Shaping a nanobody against a RelE family toxin

The starting design is a nanobody of 118 residues, modelled with all three of its binding loops (CDRs) against a bacterial toxin of the RelE family. Every structure and binding effect described here is a computed prediction rather than a laboratory measurement.

Target sequence: MLFVETSLFTNLLSGYLSDDEYREFQTFIAENLDAGDVIRGSGGIRKIRWAAKGKGKRGGVRIIYYWQRVDSHIYLITLYAKNEMEDLSPAEIAALKRMVEAWNR

Starting design: EVQLVESGGGLVQPGGSLRLSCAASGFMLSGFRISWVRQAPGKGLEWIGRILIISVLEYNPSLQSLVTISRDNSKNTLYLQMNSLRAEDTATYYCARNVPYGTRLGYWGQGTTVTVSS

Predicted structure:
């Protein structure tokens, strides 16, 4: 199992999750690859809520990821707090689908 | 504290070009949707465009040929490039981070003034 962070995810990560919270998430998702809900129209990208207490993030965070089954990779795409941003827009979902297509050739 | 600071305004001749900057502090620009808006003297707000969290750009169709939005994540700064400026582009230009819900404006900069005059 390999975790692949996008530069967007890496840049945001420390503002939302502590190192311990991130390691707990990685352990959980490695054992529960399909726990997140598939985002309709995204080509298989998933959204999962994760509890976070640091940095004033009420209601936790949404973590956007893609499970690439062929290579057993988990692409960690982005994250956001529900109280700071609405769900992804159709334009954002379409762009994510293009990213997935590029990863799968 | 969340702050947005616009800069780069000034006097420019008609037909000229100008690049405005919006420096953010207290948050990472790449994680939020950020808009450019402007207000000409005595007029209402006009939406110019925005950048979405995965670098998707959306523009006001009436301005799309005249403006370009870009972001430099290493400087946590958003840019508005304006070309072929006309007197009607004279305005105060703002960058803004929207609130999570509804149409309320969230965090705004103080604005930077562009004057297009010969």
């Amino acid at each position: 199992m390999l975790f692949v962070e996008t530069s967007l995810f890496t840049n945001l990560l420390s503002g939302y999750l502590s190192d311990d919270e991130y390691r707990e998430f990685q352990t959980f998702i490695a054992e529960n690859l399909d726990a997140g809900d598939v985002i309709r129209g995204s080509g298989g990208i998933r959204k999962i809520r994760w509890a976070a207490k640091g940095k004033g993030k009420r209601g936790g965070v949404r973590i956007i990821y893609y499970w690439q089954r062929v290579d057993s990779h988990i692409y960690l795409i982005t994250l956001y707090a529900k109280n700071e941003m609405e769900d992804l827009s159709p334009a954002e979902i379409a762009a994510l689908k293009r990213m997935v297509e590029a990863w799968n050739r | 504290e969340v702050q947005l600071v616009e800069s780069g305004g000034g006097l420019v001749q008609p037909g000229g070009s100008l690049r405005l900057s919006c420096a953010a502090s207290g948050f990472m620009l790449s994680g939020f949707r950020i808009s450019w808006v402007r207000q000409a003297p005595g007029k209402g707000l006009e939406w110019i465009g925005r950048i979405l969290i995965i670098s998707v750009l959306e523009y006001n169709p009436s301005l799309q040929s005249l403006v370009t939005i870009s972001r430099d994540n290493s400087k946590n700064t958003l840019y508005l490039q304006m070309n072929s400026l006309r007197a009607e582009d004279t305005a105060t230009y703002y960058c803004a981070r929207n609130v999570p819900y509804g149409t309320r404006l969230g965090y705004w900069g103080q604005g930077t003034t562009v004057t297009v005059s010969s």

Numbering runs sequentially along each chain, without an antibody scheme. In CDR1, Met28 rests on target Leu12 and Phe32 on target Glu84. Binder Arg33 lies against target Met85, hydrogen-bonds to the target's Asp87 backbone and forms a salt bridge with its Glu92. CDR2 residues Leu52, Ile53 and Ile54 gather around that same glutamate, while Pro100 in CDR3 meets target Asn83 and Glu84.

Each round edits the binder and compares it with the parent sequence, the best design so far.

Round 1. What is your call on Ile54Asn: keep, cut, or indifferent?

Result: Cut; predicted binding worsens. Ile54 sits against Glu92, Ala95 and Leu96 on a target helix. The variant cannot be placed reliably, but a polar amide plausibly suits this largely nonpolar patch less well.

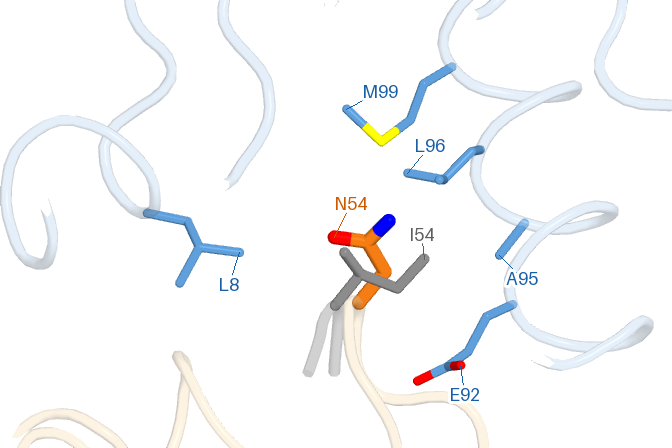
Ile54Asn near target Glu92, Ala95 and Leu96, with the old side chain gray, the new one orange and target residues blue. Only one of the repeated predictions is pictured each time, with dashes for its possible hydrogen bonds; the text follows the consensus of the predictions, so the two can differ.

Round 2. Would Phe32His/Tyr101Phe tighten or loosen the grip on the target?

Result: Neither, the prediction suggests, so the parent sequence stays. Phe32 contacts target Glu84, while Tyr101 in CDR3 only grazes target Lys82 and Glu86. The variant's position is uncertain, so contacts cannot explain the tie.

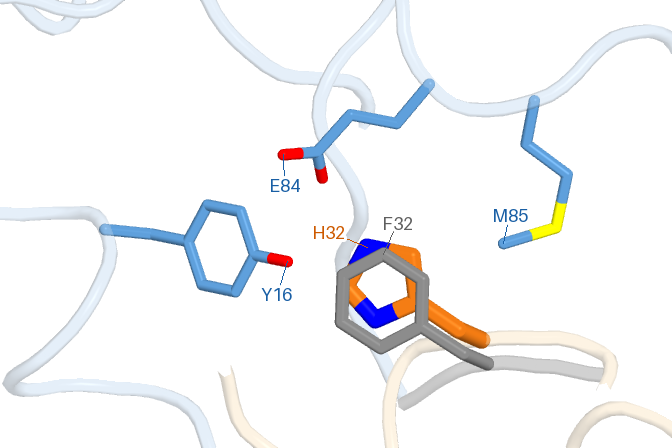
Phe32His beside target Tyr16, Glu84 and Met85.

Round 3. Does Arg33Pro/Gly102Lys gain or lose affinity compared with the parent sequence?

Result: Neither; predicted affinity is about the same, and the edits are set aside. Proline still touches target Met85 but gives up arginine's hydrogen bond and salt bridge, and Lys102 in CDR3 finds no lasting partner. Binder Ile54 trades target Glu92 for Met99, and binder Pro100 picks up target Glu86, which may offset the loss.

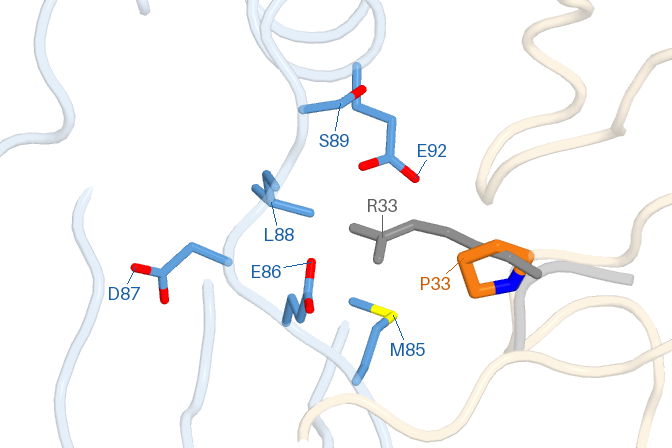
Arg33Pro with target Met85, Asp87 and Glu92.

Round 4. Keep, cut, or indifferent on Gly31Val/Gly102Asn?

Result: Cut; computed binding weakens. Gly31 in CDR1 brushes target Leu12 and Met85, and Gly102 brushes target Glu86. Side chains here might crowd the interface or strain the loops, though there is no dependable structure to check.

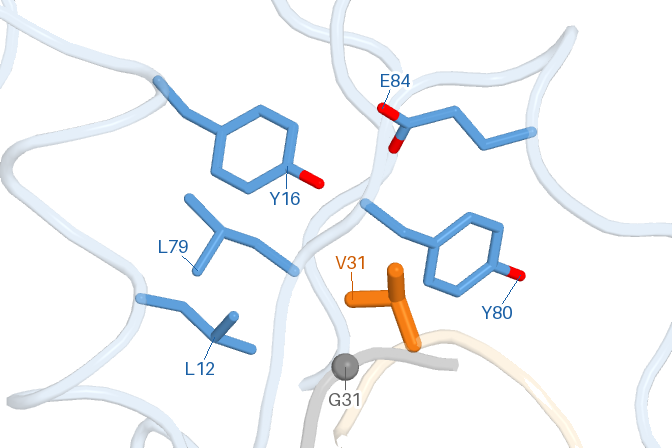
Gly31Val near target Leu12, Tyr16 and Glu84.

Round 5. Would Pro100Tyr tighten or loosen the grip?

Result: Neither, by prediction, and the parent sequence stands. The CDR3 tyrosine lies on target Glu86, whereas proline met target Asn83 and Glu84. Binder Tyr101 gains target Ser89 and Pro90, and packing against target Glu92 passes from binder Ile54 to Arg33. The exchanges seem to balance.

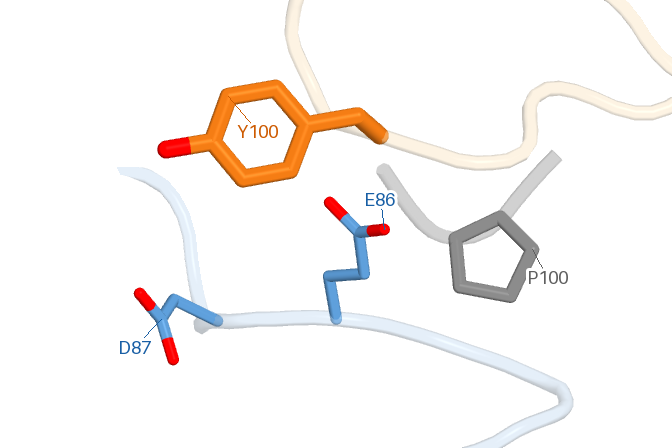
Pro100Tyr by target Glu86 and Asp87, with the old binder laid onto the new pose.

Round 6. Does the Arg33His variant gain or lose affinity?

Result: It loses predicted affinity and is dropped. No trustworthy placement emerges. Histidine is shorter than arginine and mostly neutral, so it probably cannot reproduce the links to target Asp87 and Glu92, and it may lack whatever compensated in round 3.

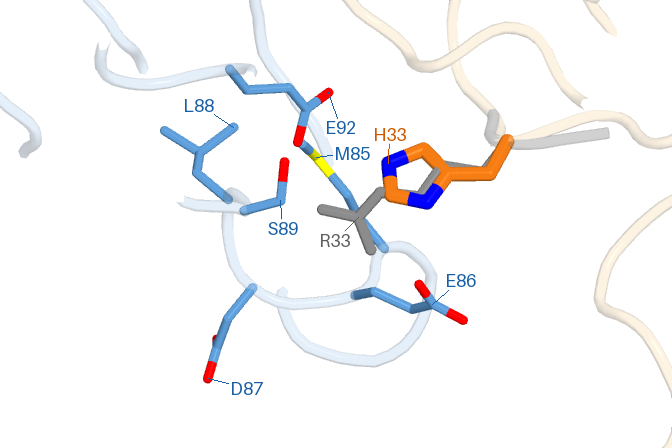
Arg33His with target Met85, Asp87 and Glu92.

Round 7. What is your call on Leu52Thr/Val56Tyr: keep, cut, or indifferent?

Result: Cut; modelled binding worsens. In CDR2, Leu52 leans on target Glu92, and Val56 skims target Ala91 and Ala95. Threonine offers less nonpolar surface and tyrosine needs more room, but with the variant's geometry unresolved, either could be responsible.

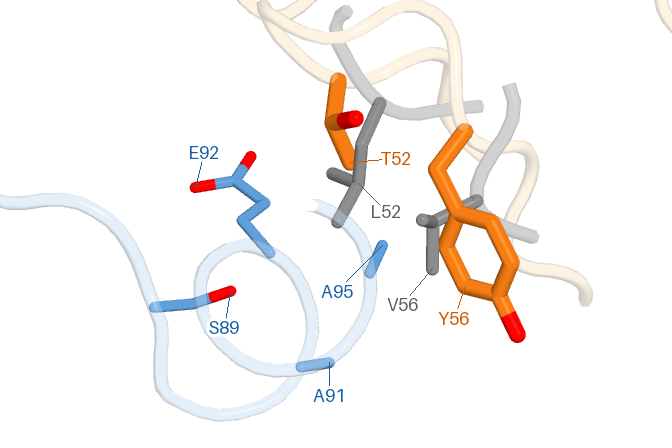
Leu52Thr/Val56Tyr near target Ala91, Glu92 and Ala95.

Round 8. Would Ile54Phe tighten or loosen the grip?

Result: It is predicted to tighten it, and this variant becomes the parent sequence. Phenylalanine keeps target Glu92, Ala95 and Leu96 and also reaches the target's Leu8, Leu88 and strand residues Ile77 and Thr78. The larger ring appears to fill a mostly hydrophobic pocket between helix and strand, outweighing binder Ile53's lost contact with target Leu88.

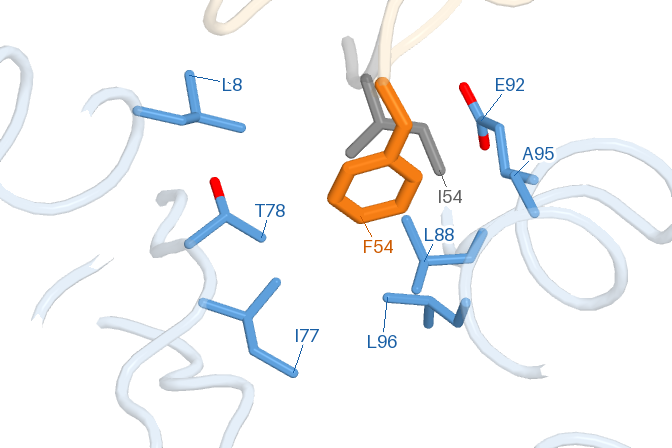
Ile54Phe among target Leu8, Ile77, Thr78, Leu88 and Leu96.

Round 9. Does Met28Val gain or lose affinity compared with the parent sequence?

Result: It gains predicted affinity and is carried forward. Methionine meets only target Leu12, while valine meets target Asn11 as well. A compact, branched side chain may settle more neatly on this helix, with less flexibility to surrender.

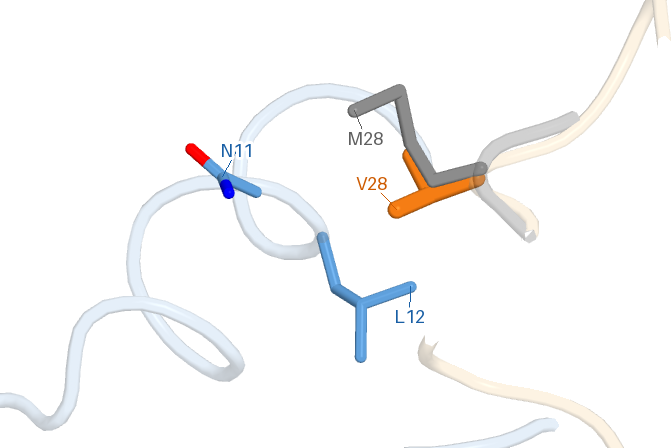
Met28Val against target Asn11 and Leu12.

Round 10. Keep, cut, or indifferent on Arg33His/Asn98Ala?

Result: Cut; binding is expected to worsen. Histidine touches target Met85 and hydrogen-bonds to target Glu92, but the salt bridge and the bond to target Asp87 disappear. Binder Phe54 also loses target Thr78 and Leu88 while gaining Met99. Position 98 in CDR3 hardly reaches target Glu84 either way, so histidine, unfavorable alone in round 6, is the likelier cause.

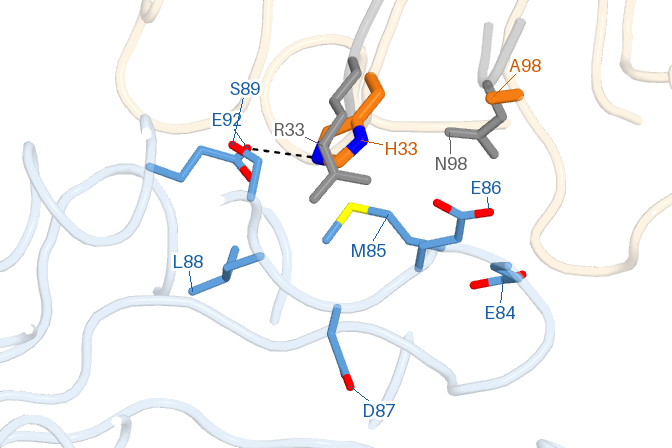
Arg33His/Asn98Ala with target Glu84, Met85, Asp87 and Glu92.

Round 11. Would Asn98Ala/Thr103Gly tighten or loosen the grip?

Result: Tighten it, as computed, and both edits join the parent sequence. Ala98, like the asparagine, only grazes target Glu84, and Gly103 brushes target Glu86 where threonine had no regular partner. Nearby, binder Pro100 gains target Met85, and the binder's Gly102 backbone hydrogen-bonds to target Glu86. Smaller residues may let CDR3 settle closer, though neither edit is tested alone.

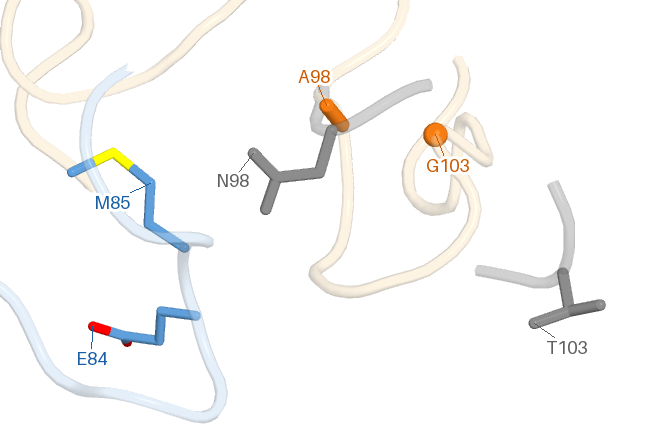
Asn98Ala/Thr103Gly near target Glu84 and Met85.

Round 12. Does the Ile53Leu/Tyr101Pro variant gain or lose affinity?

Result: It gains modelled affinity and becomes the parent sequence. Leu53 retains isoleucine's contacts with target Met85 and Glu92, including the backbone hydrogen bond, and position 101 stays at the fringe of target Glu86. The contacts do not explain the gain; a better leucine fit or a stiffer CDR3 are possibilities.

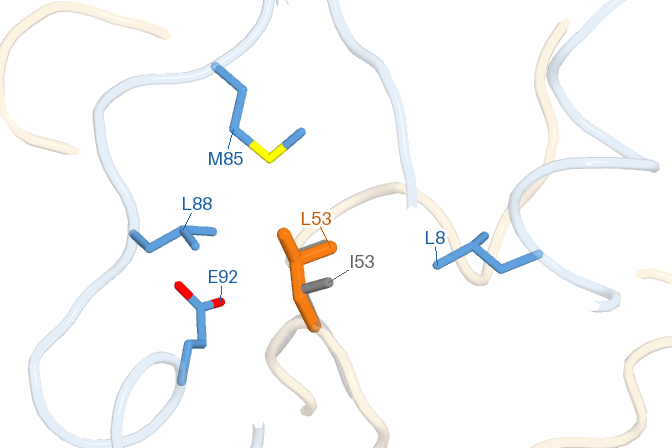
Ile53Leu with target Leu8, Met85, Leu88 and Glu92.

Round 13. What is your call on Arg33Lys/Leu52Arg: keep, cut, or indifferent?

Result: Cut; predicted binding worsens sharply. In the parent sequence, Arg33 bonds to the backbones of target Glu86 and Asp87 while holding target Met85 and Glu92. Lysine keeps just a glancing contact with that Glu86. Arg52 rests on target Glu92 as leucine did, and its positive charge may push the lysine away.

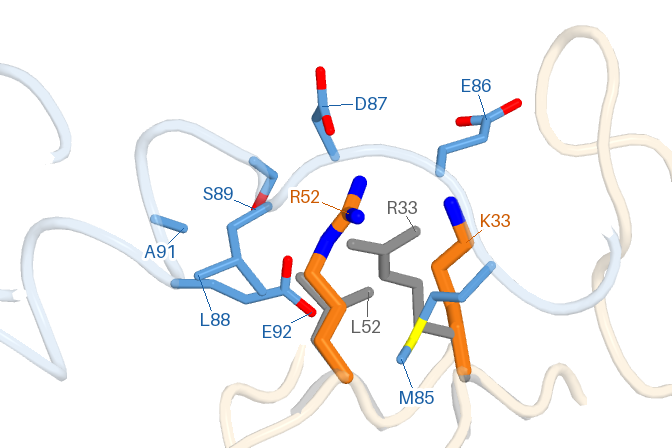
Arg33Lys/Leu52Arg near target Met85, Glu86, Asp87 and Glu92.

Round 14. Would Arg33Tyr/Gly103His tighten or loosen the grip?

Result: The computed grip loosens, so neither edit stays. Tyrosine touches target Met85 and hydrogen-bonds to target Glu92 but lacks arginine's salt bridge and bonds to the target backbone. His103 lies against target Glu86 and hydrogen-bonds to it, replacing a bond that the Gly103 backbone now makes in the parent sequence. Binder Phe54 also loses target Met99. Either edit could contribute.

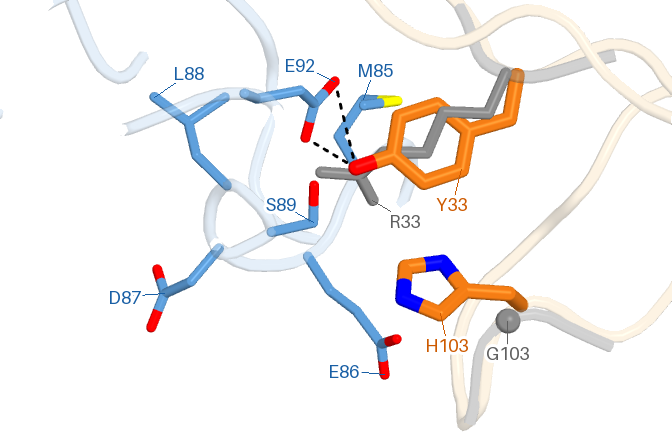
Arg33Tyr/Gly103His with target Met85, Glu86 and Glu92.

Round 15. Does Leu53His/Phe54Met gain or lose affinity compared with the parent sequence?

Result: It loses a great deal of predicted affinity and is discarded. Methionine keeps target Ile77, Leu96 and Met99 but lets go of target Thr78, Leu88, Glu92 and Ala95. Histidine adds target Leu8, Leu88 and a hydrogen bond to target Thr78. Those additions may not repay the cost of burying a polar ring and removing the phenyl ring beside it.

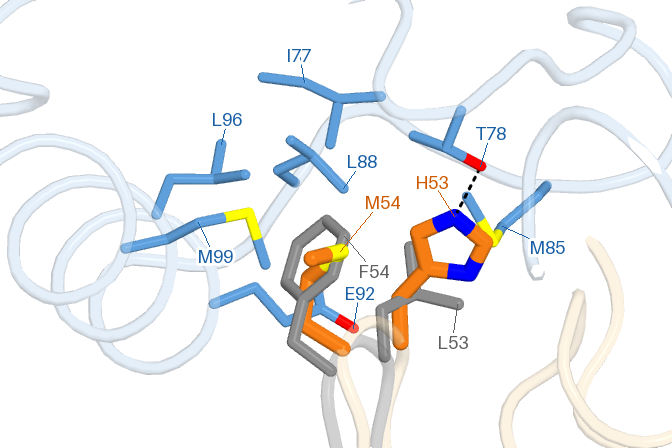
Leu53His/Phe54Met among target Ile77, Thr78, Leu88 and Leu96.

Round 16. Keep, cut, or indifferent on Arg33Lys/Phe54Leu?

Result: Cut; modelled binding is far weaker. Lysine here preserves the salt bridge to target Glu92 and the bond to target Asp87, but not the bond to target Glu86. Leucine reaches only target Ala95, Leu96 and Met99, and binder Phe32 leaves target Glu84. An underfilled pocket and a looser hold on the target loop may both matter.

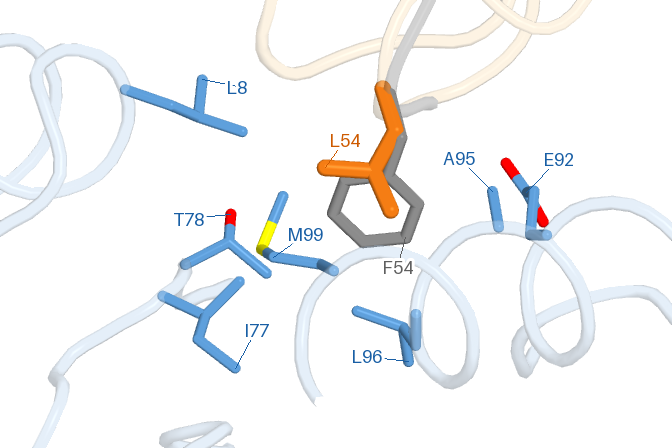
Phe54Leu with target Ile77, Thr78, Ala95, Leu96 and Met99.

The best design overall comes from round 12. It carries Met28Val/Ile53Leu/Ile54Phe/Asn98Ala/Tyr101Pro/Thr103Gly, has a confidently modelled interface and is predicted to bind far better than the start.

Final design: EVQLVESGGGLVQPGGSLRLSCAASGFVLSGFRISWVRQAPGKGLEWIGRILLFSVLEYNPSLQSLVTISRDNSKNTLYLQMNSLRAEDTATYYCARAVPPGGRLGYWGQGTTVTVSS

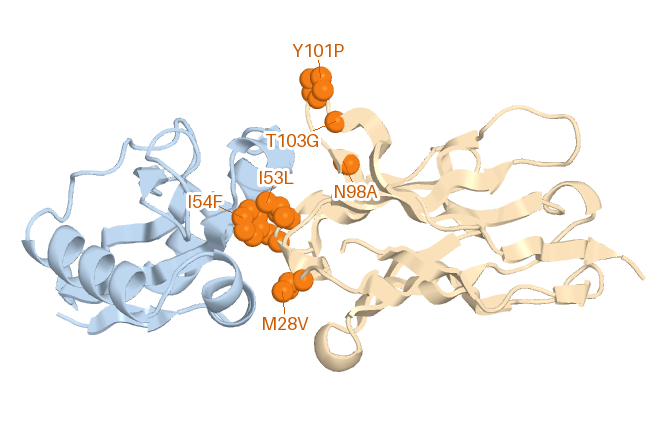
The whole final complex, with the target pale blue, the binder pale orange and side chains that differ from the start as orange spheres.

Against this target, the predictions favor a hydrophobic CDR2, with Phe54 reaching between the target's helix and strand and leucines at 52 and 53 beside target Glu92. In CDR1 they favor a compact valine at 28 and arginine at 33, which ties target Glu92 to the backbone of the neighboring target loop. In CDR3 they favor small residues at 98 and 103, with the binder backbone bonding to target Glu86. That pair is supported only as a pair, as is Leu53 with Pro101.

The predictions argue against smaller or polar side chains at binder position 54, and against replacing Arg33, which breaks even only as Arg33Pro/Gly102Lys. On weaker evidence from combined edits, they also discourage polar or charged residues at 52 and 53 and added bulk at 31, 56 and 103.